# Substitutions in a minibinder against a Plesiomonas shigelloides Rhs family protein

Target, an Rhs family protein sequence (possibly a single domain): MQESTRARVAAIIGAAARDKRVLSVYDYHAGRYKNTQVKISSGRIRGYDVNSGSHFMSNQGRPGKLDFYDAQTRSKIQLELSGNRFKGYDFHTGKYFHGSVNGHAIGLYDTETGRVYNYSA

Starting binder, 66 residues: NSNESLSEQEKEREEDFKEAAKQLAKQLIEARKEGNEEKTRHILAAAAKNPKFAKEFKKFLKEFEQ

Modelled complex:
Amino acid sequence: MQESTRARVAAIIGAAARDKRVLSVYDYHAGRYKNTQVKISSGRIRGYDVNSGSHFMSNQGRPGKLDFYDAQTRSKIQLELSGNRFKGYDFHTGKYFHGSVNGHAIGLYDTETGRVYNYSA
Amino acid sequence: NSNESLSEQEKEREEDFKEAAKQLAKQLIEARKEGNEEKTRHILAAAAKNPKFAKEFKKFLKEFEQ
Repeated sequence: MQESTRARVAAIIGAAARDKRVLSVYDYHAGRYKNTQVKISSGRIRGYDVNSGSHFMSNQGRPGKLDFYDAQTRSKIQLELSGNRFKGYDFHTGKYFHGSVNGHAIGLYDTETGRVYNYSA
Repeated sequence: NSNESLSEQEKEREEDFKEAAKQLAKQLIEARKEGNEEKTRHILAAAAKNPKFAKEFKKFLKEFEQ
């Protein structure tokens, strides 16, 4: 996944896990705040990435089914959250990712890069 | 649904854009009160990237600082 796509996934996971709007994400790998905002309302993801000026969104979904379109990459991201663990697939890269959430702390393993990425969302 | 009018979709994007500007202005105020200089710098840098967004951001910031 692109760095910005990983931050959008982290924002969505944070919003879903806490049932609250996410206003920013701290990316510990990049060492900076990502101004990625998202809310999930009636199963719909409505997101805006201030840094890129890009929207990201979904149609109405089901609990734990967080698939979305990333307008910057023009690609679908499959994303599922079950309890405190999530997994997904990035159609832009053709690679899987997975991770966990504990409160505000999010860890993401991206098989494209072979690295773990940590966020506070 | 795919039959939603373009005008309705455009209104939703505009709403999300303005809401993002509003929430970012609130976050700036909070970051300043907390003394979080790193977050303050990152918010200001992000807000300045797009002139249309910067205008909305400054508008909300002025309203909240009244």

The site is a surface of strands and loops. Binder helix 1 runs from the target's Arg44 and Arg46, past Tyr48 and Gln37, to Leu23. Helix 2 lies against target Tyr26, Arg32, Tyr33 and Asn35, and helix 3 reaches target Tyr48 and Val50. All structures and effects on binding here are a prediction model's estimates, not measurements. Each step makes substitutions in the incumbent, the best binder so far.

1. Glu12→Gln and Glu19→Arg, both in helix 1. Glu12 forms a salt bridge with target Arg44 and rests on Arg46, while Glu19 only grazes target Arg21 and Gln37. If these substitutions were made, binding would be expected to be severely compromised. The variant has no reliable placement on the target. Losing two acids and adding a base plausibly suits this arginine-rich surface poorly. The starting design remains the incumbent.

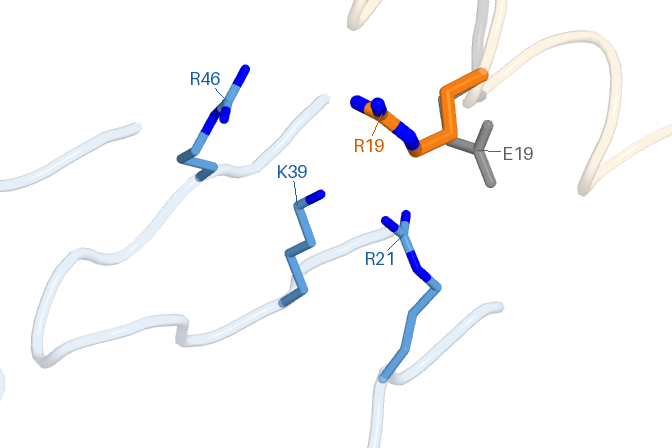
Glu19→Arg, overlaid on the incumbent's pose, with the old side chain gray, the new one orange, and target Arg21, Lys39 and Arg46 blue. These views use one predicted model apiece and draw its polar contacts as dashes; the description keeps to bonds found in a majority of the models.

2. Glu12→Lys and Phe53→Ile. Glu12 pairs with target Arg44, and Phe53, in helix 3, lies against target Tyr48 and Val50. The pair is predicted to be strongly unfavorable for binding and is dropped. No well-defined complex emerges. Charge reversal beside the arginines, loss of aromatic packing, or both could be responsible.

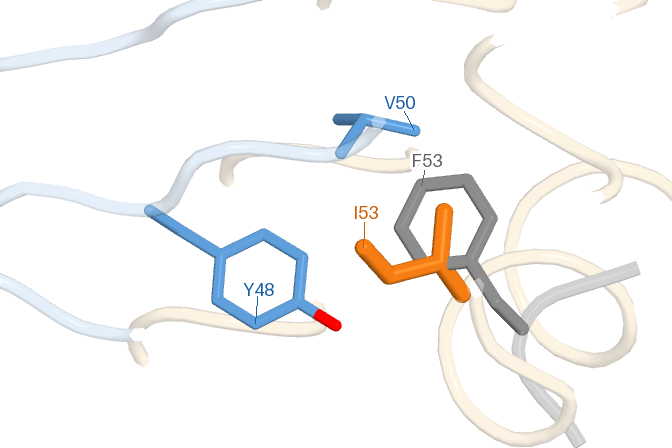
Phe53→Ile, overlaid on the incumbent's pose, beside target Tyr48 and Val50.

3. Phe17→Asn and His42→Tyr. Phe17, in helix 1, leans on target Tyr48. His42, in helix 2, sits against target Arg32 and Tyr33 and hydrogen-bonds to the Tyr33 backbone. Given both substitutions, the binder is expected to bind much worse, so neither is kept. Its position becomes uncertain, perhaps because one change removes a hydrophobic contact while the other crowds a polar one.

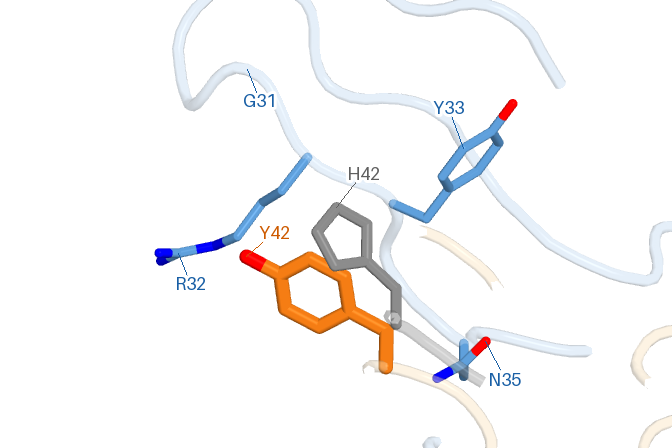
His42→Tyr among target Gly31, Arg32, Tyr33 and Asn35.

4. Arg13→Ser and Ala20→Ser, in helix 1. Arg13 rests on target His55; Ala20 touches target Tyr48 and makes a backbone hydrogen bond to Gln37. Modelled with the target, this variant is seemingly a far weaker binder and is set aside. It finds no dependable pose. Serine may be too short at position 13 or too polar at position 20.

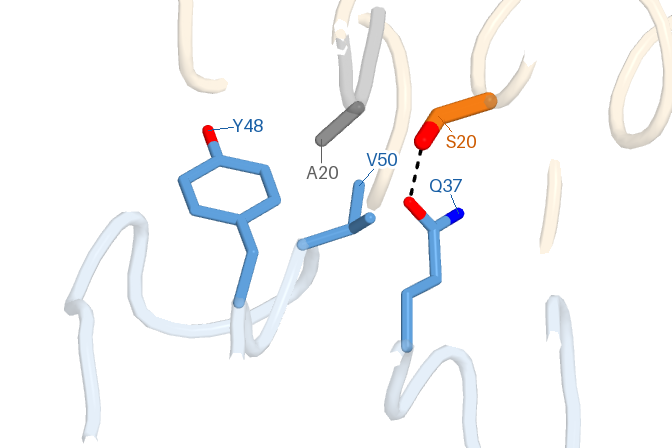
Ala20→Ser near target Gln37, Tyr48 and Val50.

5. Lys39→Tyr, in helix 2, where the binder's lysine lies along target Tyr33. In the prediction, this renders the binder much less sticky, and the incumbent stands. The tyrosine keeps the Tyr33 contact and adds a hydrogen bond to target Asn35, so the contacts do not explain the loss.

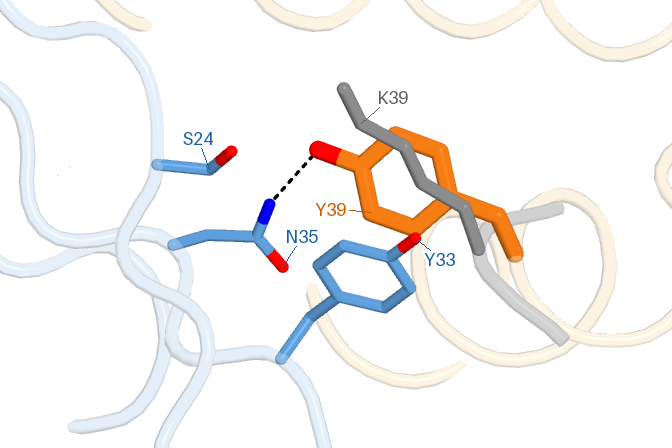
Lys39→Tyr with target Ser24, Tyr33 and Asn35.

6. Glu38→Val and Lys39→Ile, in helix 2. Both original residues touch target Tyr33, and Glu38 also hydrogen-bonds to target Tyr26. With these changes, binding is predicted to be compromised, and they are not kept. Ile39 still meets Tyr33, but Val38 makes no lasting contact. A likely cost is that valine lacks both the reach and the polar tip of glutamate.

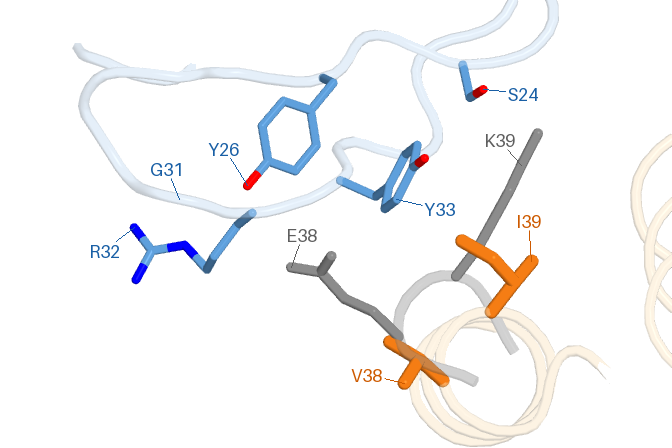
Lys39→Ile and Glu38→Val facing target Ser24, Tyr26, Arg32 and Tyr33.

7. Glu12→Gln and Arg13→Tyr. Glu12 engages target Arg44 and Arg46, and Arg13 meets target His55. The combination is computed to be unfavorable for binding and is discarded. Tyr13 covers target His55 and Met57, and Gln12 stays against Arg46, but the Arg44 salt bridge disappears, as does the one from binder Glu15 to Arg46. The extra packing apparently cannot repay the lost charge pairs.

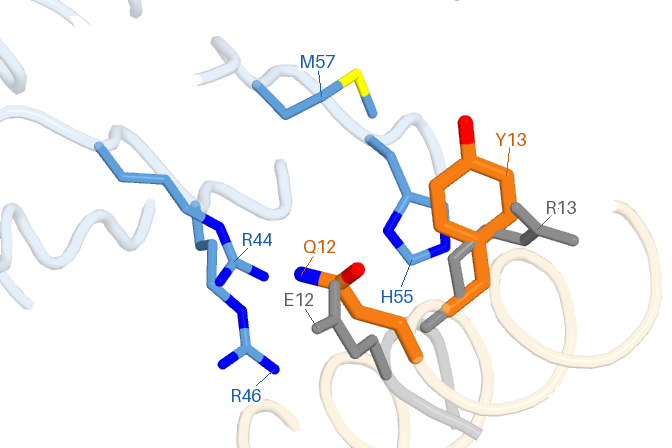
Arg13→Tyr and Glu12→Gln with target Arg44, Arg46, His55 and Met57.

8. Glu15→Lys, in helix 1, replaces a salt-bridge partner of target Arg46. Given this substitution, the binder is predicted to bind far worse, so Glu15 stays. Lys15 holds no stable contact, and binder Asp16 stops packing against Arg46, although binder Glu12 gains a salt bridge to it. A positive charge probably disturbs the acidic cluster around this arginine.

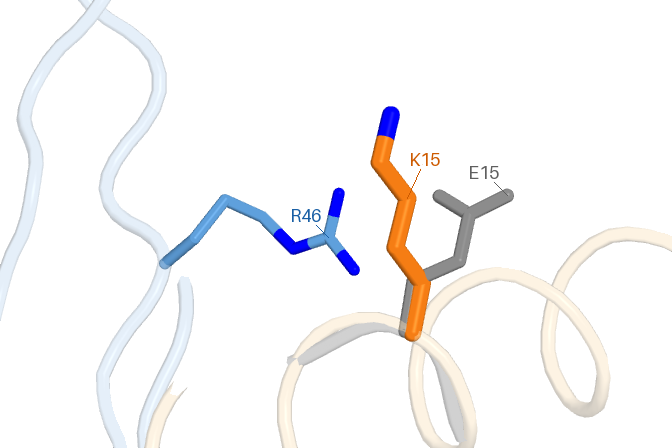
Glu15→Lys beside target Arg46.

9. Glu19→Gln and His42→Tyr. Glu19 brushes target Arg21 and Gln37; His42 contacts target Arg32 and hydrogen-bonds with Tyr33 and Asn35. The modelled variant appears to be a much weaker binder and is dropped. Gln19 remains peripheral, while Tyr42 retains only the Arg32 contact. The larger ring may fit poorly, though the lost charge at position 19 could also matter.

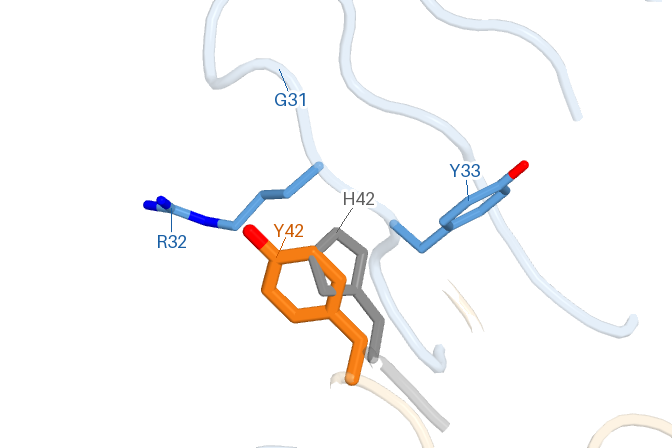
His42→Tyr against target Gly31, Arg32 and Tyr33.

10. Leu24→Tyr and Gln27→Arg, in helix 1. Leu24 touches target Asn35, and Gln27 rests on target Leu23 and hydrogen-bonds to its backbone. Together they are expected to make the binder far less sticky, and neither is retained. No trustworthy arrangement is found. Tyrosine may be too bulky here, or arginine unwelcome on an already basic surface.

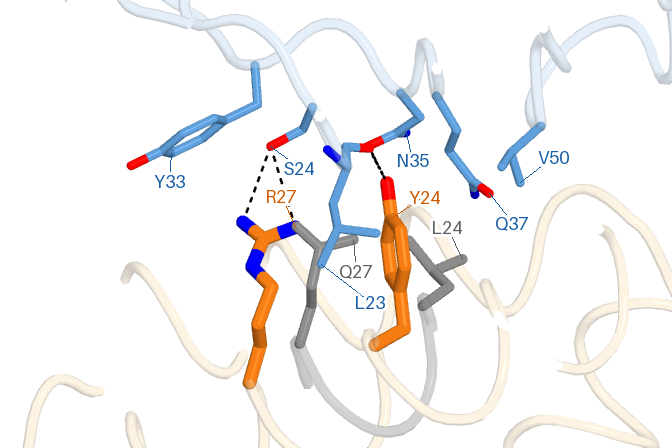
Leu24→Tyr and Gln27→Arg near target Leu23, Ser24, Asn35 and Gln37.

11. Glu19→Lys alone, at a position that only skims target Arg21 and Gln37. If it were made, binding would be expected to suffer greatly, so the incumbent is unchanged. The binder loses its defined position. Repulsion from target Arg21 and Lys39 is a reasonable inference, since charge acts without close contact, and it fits steps 1 and 9, which also remove this acid.

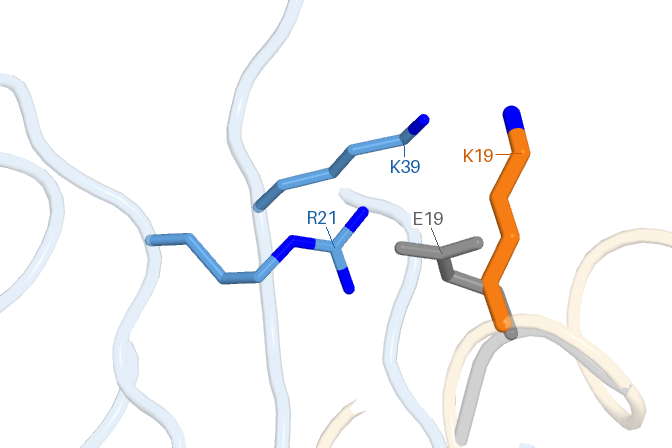
Glu19→Lys, overlaid on the incumbent's pose, with target Arg21 and Lys39.

12. Glu12→Ser alone shortens the residue that pairs with target Arg44 and lies on Arg46. It is predicted to be highly unfavorable for binding and is rejected. Ser12 hydrogen-bonds to Arg46, but the Arg44 salt bridge goes, along with binder Glu15's bridge to Arg46. As in step 7, a neutral side chain seems a poor stand-in for the carboxylate.

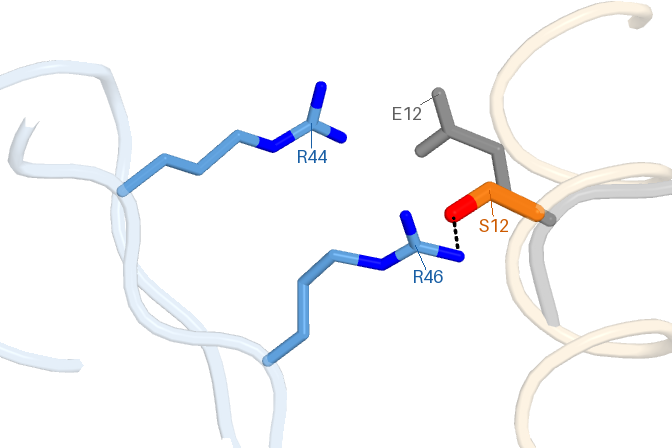
Glu12→Ser with target Arg44 and Arg46.

13. Glu38→Gln and Phe53→Ile. Glu38 contacts target Tyr26 and Tyr33, and Phe53 covers target Tyr48 and Val50. With this pair the binder is expected to bind much more poorly, and the starting design stays. The complex is too uncertain to assign contacts. Ile53 recurs from step 2, which casts suspicion on losing the ring, but neither step isolates it.

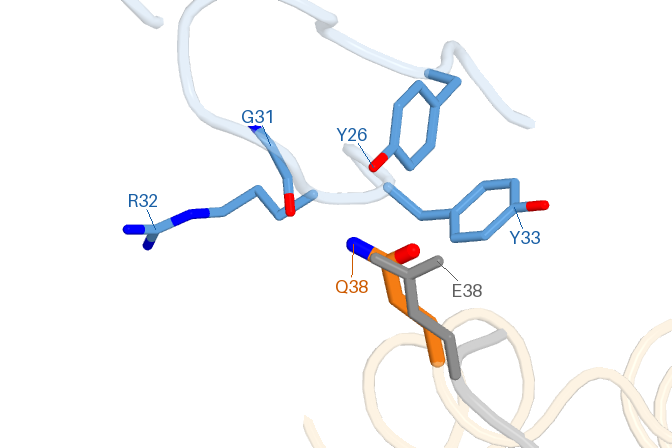
Glu38→Gln, overlaid on the incumbent's pose, near target Tyr26, Arg32 and Tyr33.

14. Asn50→Arg, in the loop between helices 2 and 3, where the asparagine has no persistent contact with the target. In the modelled complex, this variant is seemingly a stronger binder, and it becomes the incumbent. Arg50 hydrogen-bonds to the backbone of target Val50 and Asn51 and lies over Ser52 and Gly53. Its length probably lets it reach backbone carbonyls that asparagine cannot.

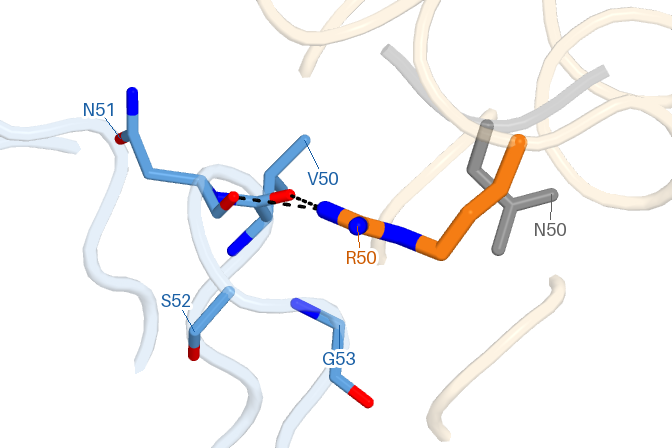
Asn50→Arg alongside target Val50, Asn51, Ser52 and Gly53.

15. Phe17→Asn, now alone and in the Arg50 design, replaces the ring that meets target Tyr48. By prediction it leaves the binder far less sticky, so Phe17 is retained. No convincing pose remains. Aromatic packing on Tyr48 looks like an anchor that a small amide cannot supply, and its loss could suffice to explain step 3.

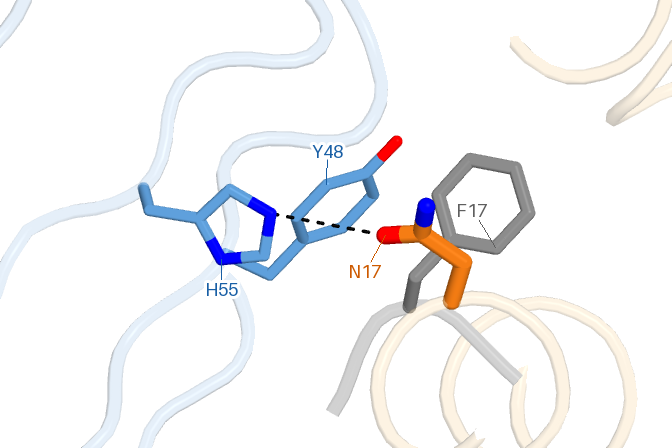
Phe17→Asn with target Tyr48 and His55.

16. His42→Phe and Phe53→Leu. In the incumbent, His42 rests on target Arg32, and Phe53 on target Tyr48 and Val50. With both made, binding is predicted to be badly compromised, and they are dropped. Phe42 touches Arg32 and Tyr33, but Leu53 leaves Tyr48 and scarcely reaches Val50. Binder Leu24, Ala46 and Arg50 also lose their packing on target Val50, Asn51 and Ser52, respectively. Phe53 may help seat the binder on that loop, although position 42 could share the blame.

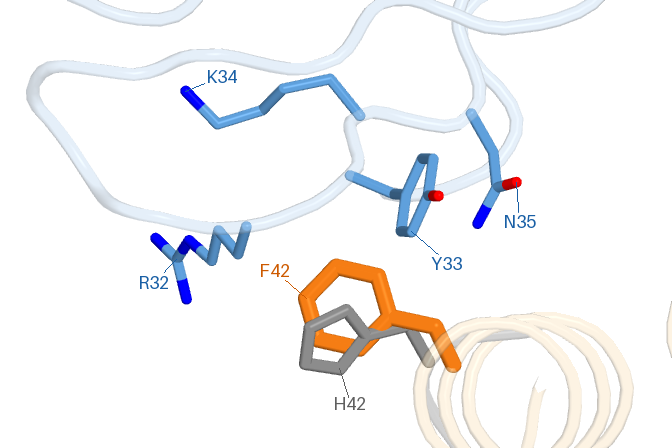
His42→Phe beside target Arg32, Tyr33, Lys34 and Asn35.

17. Leu24→Thr and Gln27→Met. Leu24 touches target Asn35 and Val50; Gln27 lies on target Leu23 and hydrogen-bonds to its backbone and to Ser24. The pair is predicted to favor binding and joins Arg50 in the incumbent. Thr24 hydrogen-bonds to target Gln37, which loses its bond to the backbone of binder Ala20, and Met27 lies across target Leu23 and Ser24. A small hydroxyl may suit the nearby amides, and a flexible nonpolar chain the leucine, but their contributions are not separated.

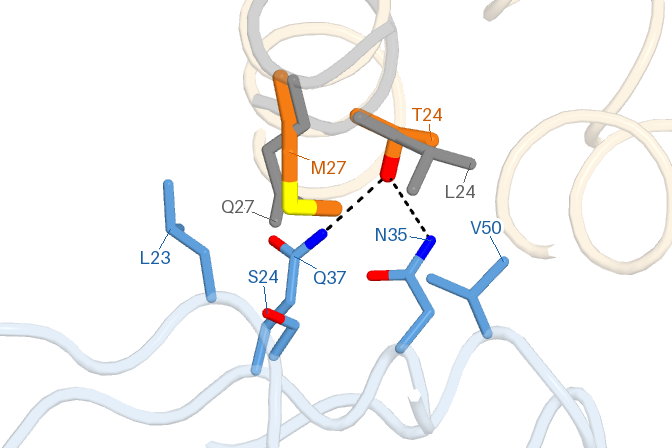
Gln27→Met and Leu24→Thr with target Leu23, Ser24, Asn35, Gln37 and Val50.

18. Gln23→Asn and His42→Asp. Binder Gln23, in helix 1, touches target Leu23. His42 here meets target Arg32 and Tyr33 and hydrogen-bonds to the Tyr33 backbone. Given both, the binder is predicted to bind better, and they are carried forward. Asn23 keeps Leu23 and adds a hydrogen bond to target Gln37, while Asp42 preserves the histidine's contacts. Binder Ala20 regains its bond to Gln37 and Arg50 its bond to the target Val50 backbone, though Met27 leaves target Ser24. The gain may come from the added hydrogen bonds, from an acid beside Arg32, or from both.

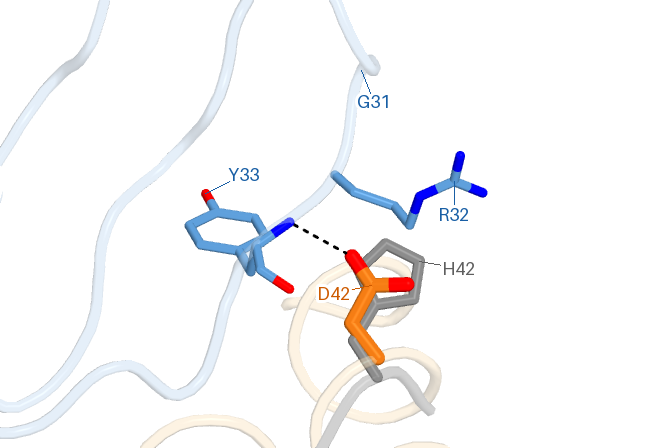
His42→Asp next to target Gly31, Arg32 and Tyr33.

The best design overall carries Gln23→Asn, Leu24→Thr, Gln27→Met, His42→Asp and Asn50→Arg. It is predicted to bind far better than the start, with a confidently modelled interface.

Final binder: NSNESLSEQEKEREEDFKEAAKNTAKMLIEARKEGNEEKTRDILAAAAKRPKFAKEFKKFLKEFEQ

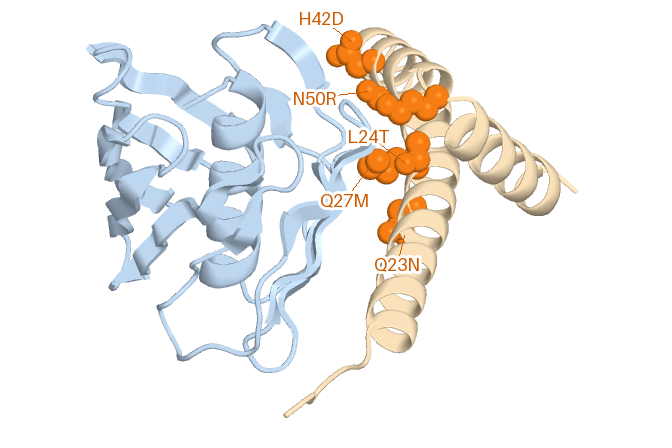
The whole final complex, with the target pale blue, the binder pale orange, and side chains that differ from the start as orange spheres.

The predictions favor an acidic face on helix 1. In the final complex, binder Glu12 pairs with target Arg44, Glu15 and Asp16 with target Arg46, and Glu19 with target Arg21 and Lys39. They also favor aromatic packing on target Tyr48, from Phe17 and, less certainly, Phe53, with a small Ala20 alongside. Short polar residues at binder positions 23 and 24 suit target Gln37, and Met27 suits target Leu23, though each is tested only in a pair. In helix 2, the favored set is Glu38, Lys39 and Asp42 around target Tyr33, and the following loop benefits from Arg50 reaching the target backbone.

The predictions argue against neutralizing position 12, putting positive charge at 15 or 19, removing the ring at 17, or placing tyrosine at 39. Paired substitutions also caution against tyrosine at 24, tyrosine or phenylalanine at 42, and aliphatic residues at 53. Added positive charge appears useful where it meets the target's loop backbone, and costly where it faces the target's arginines.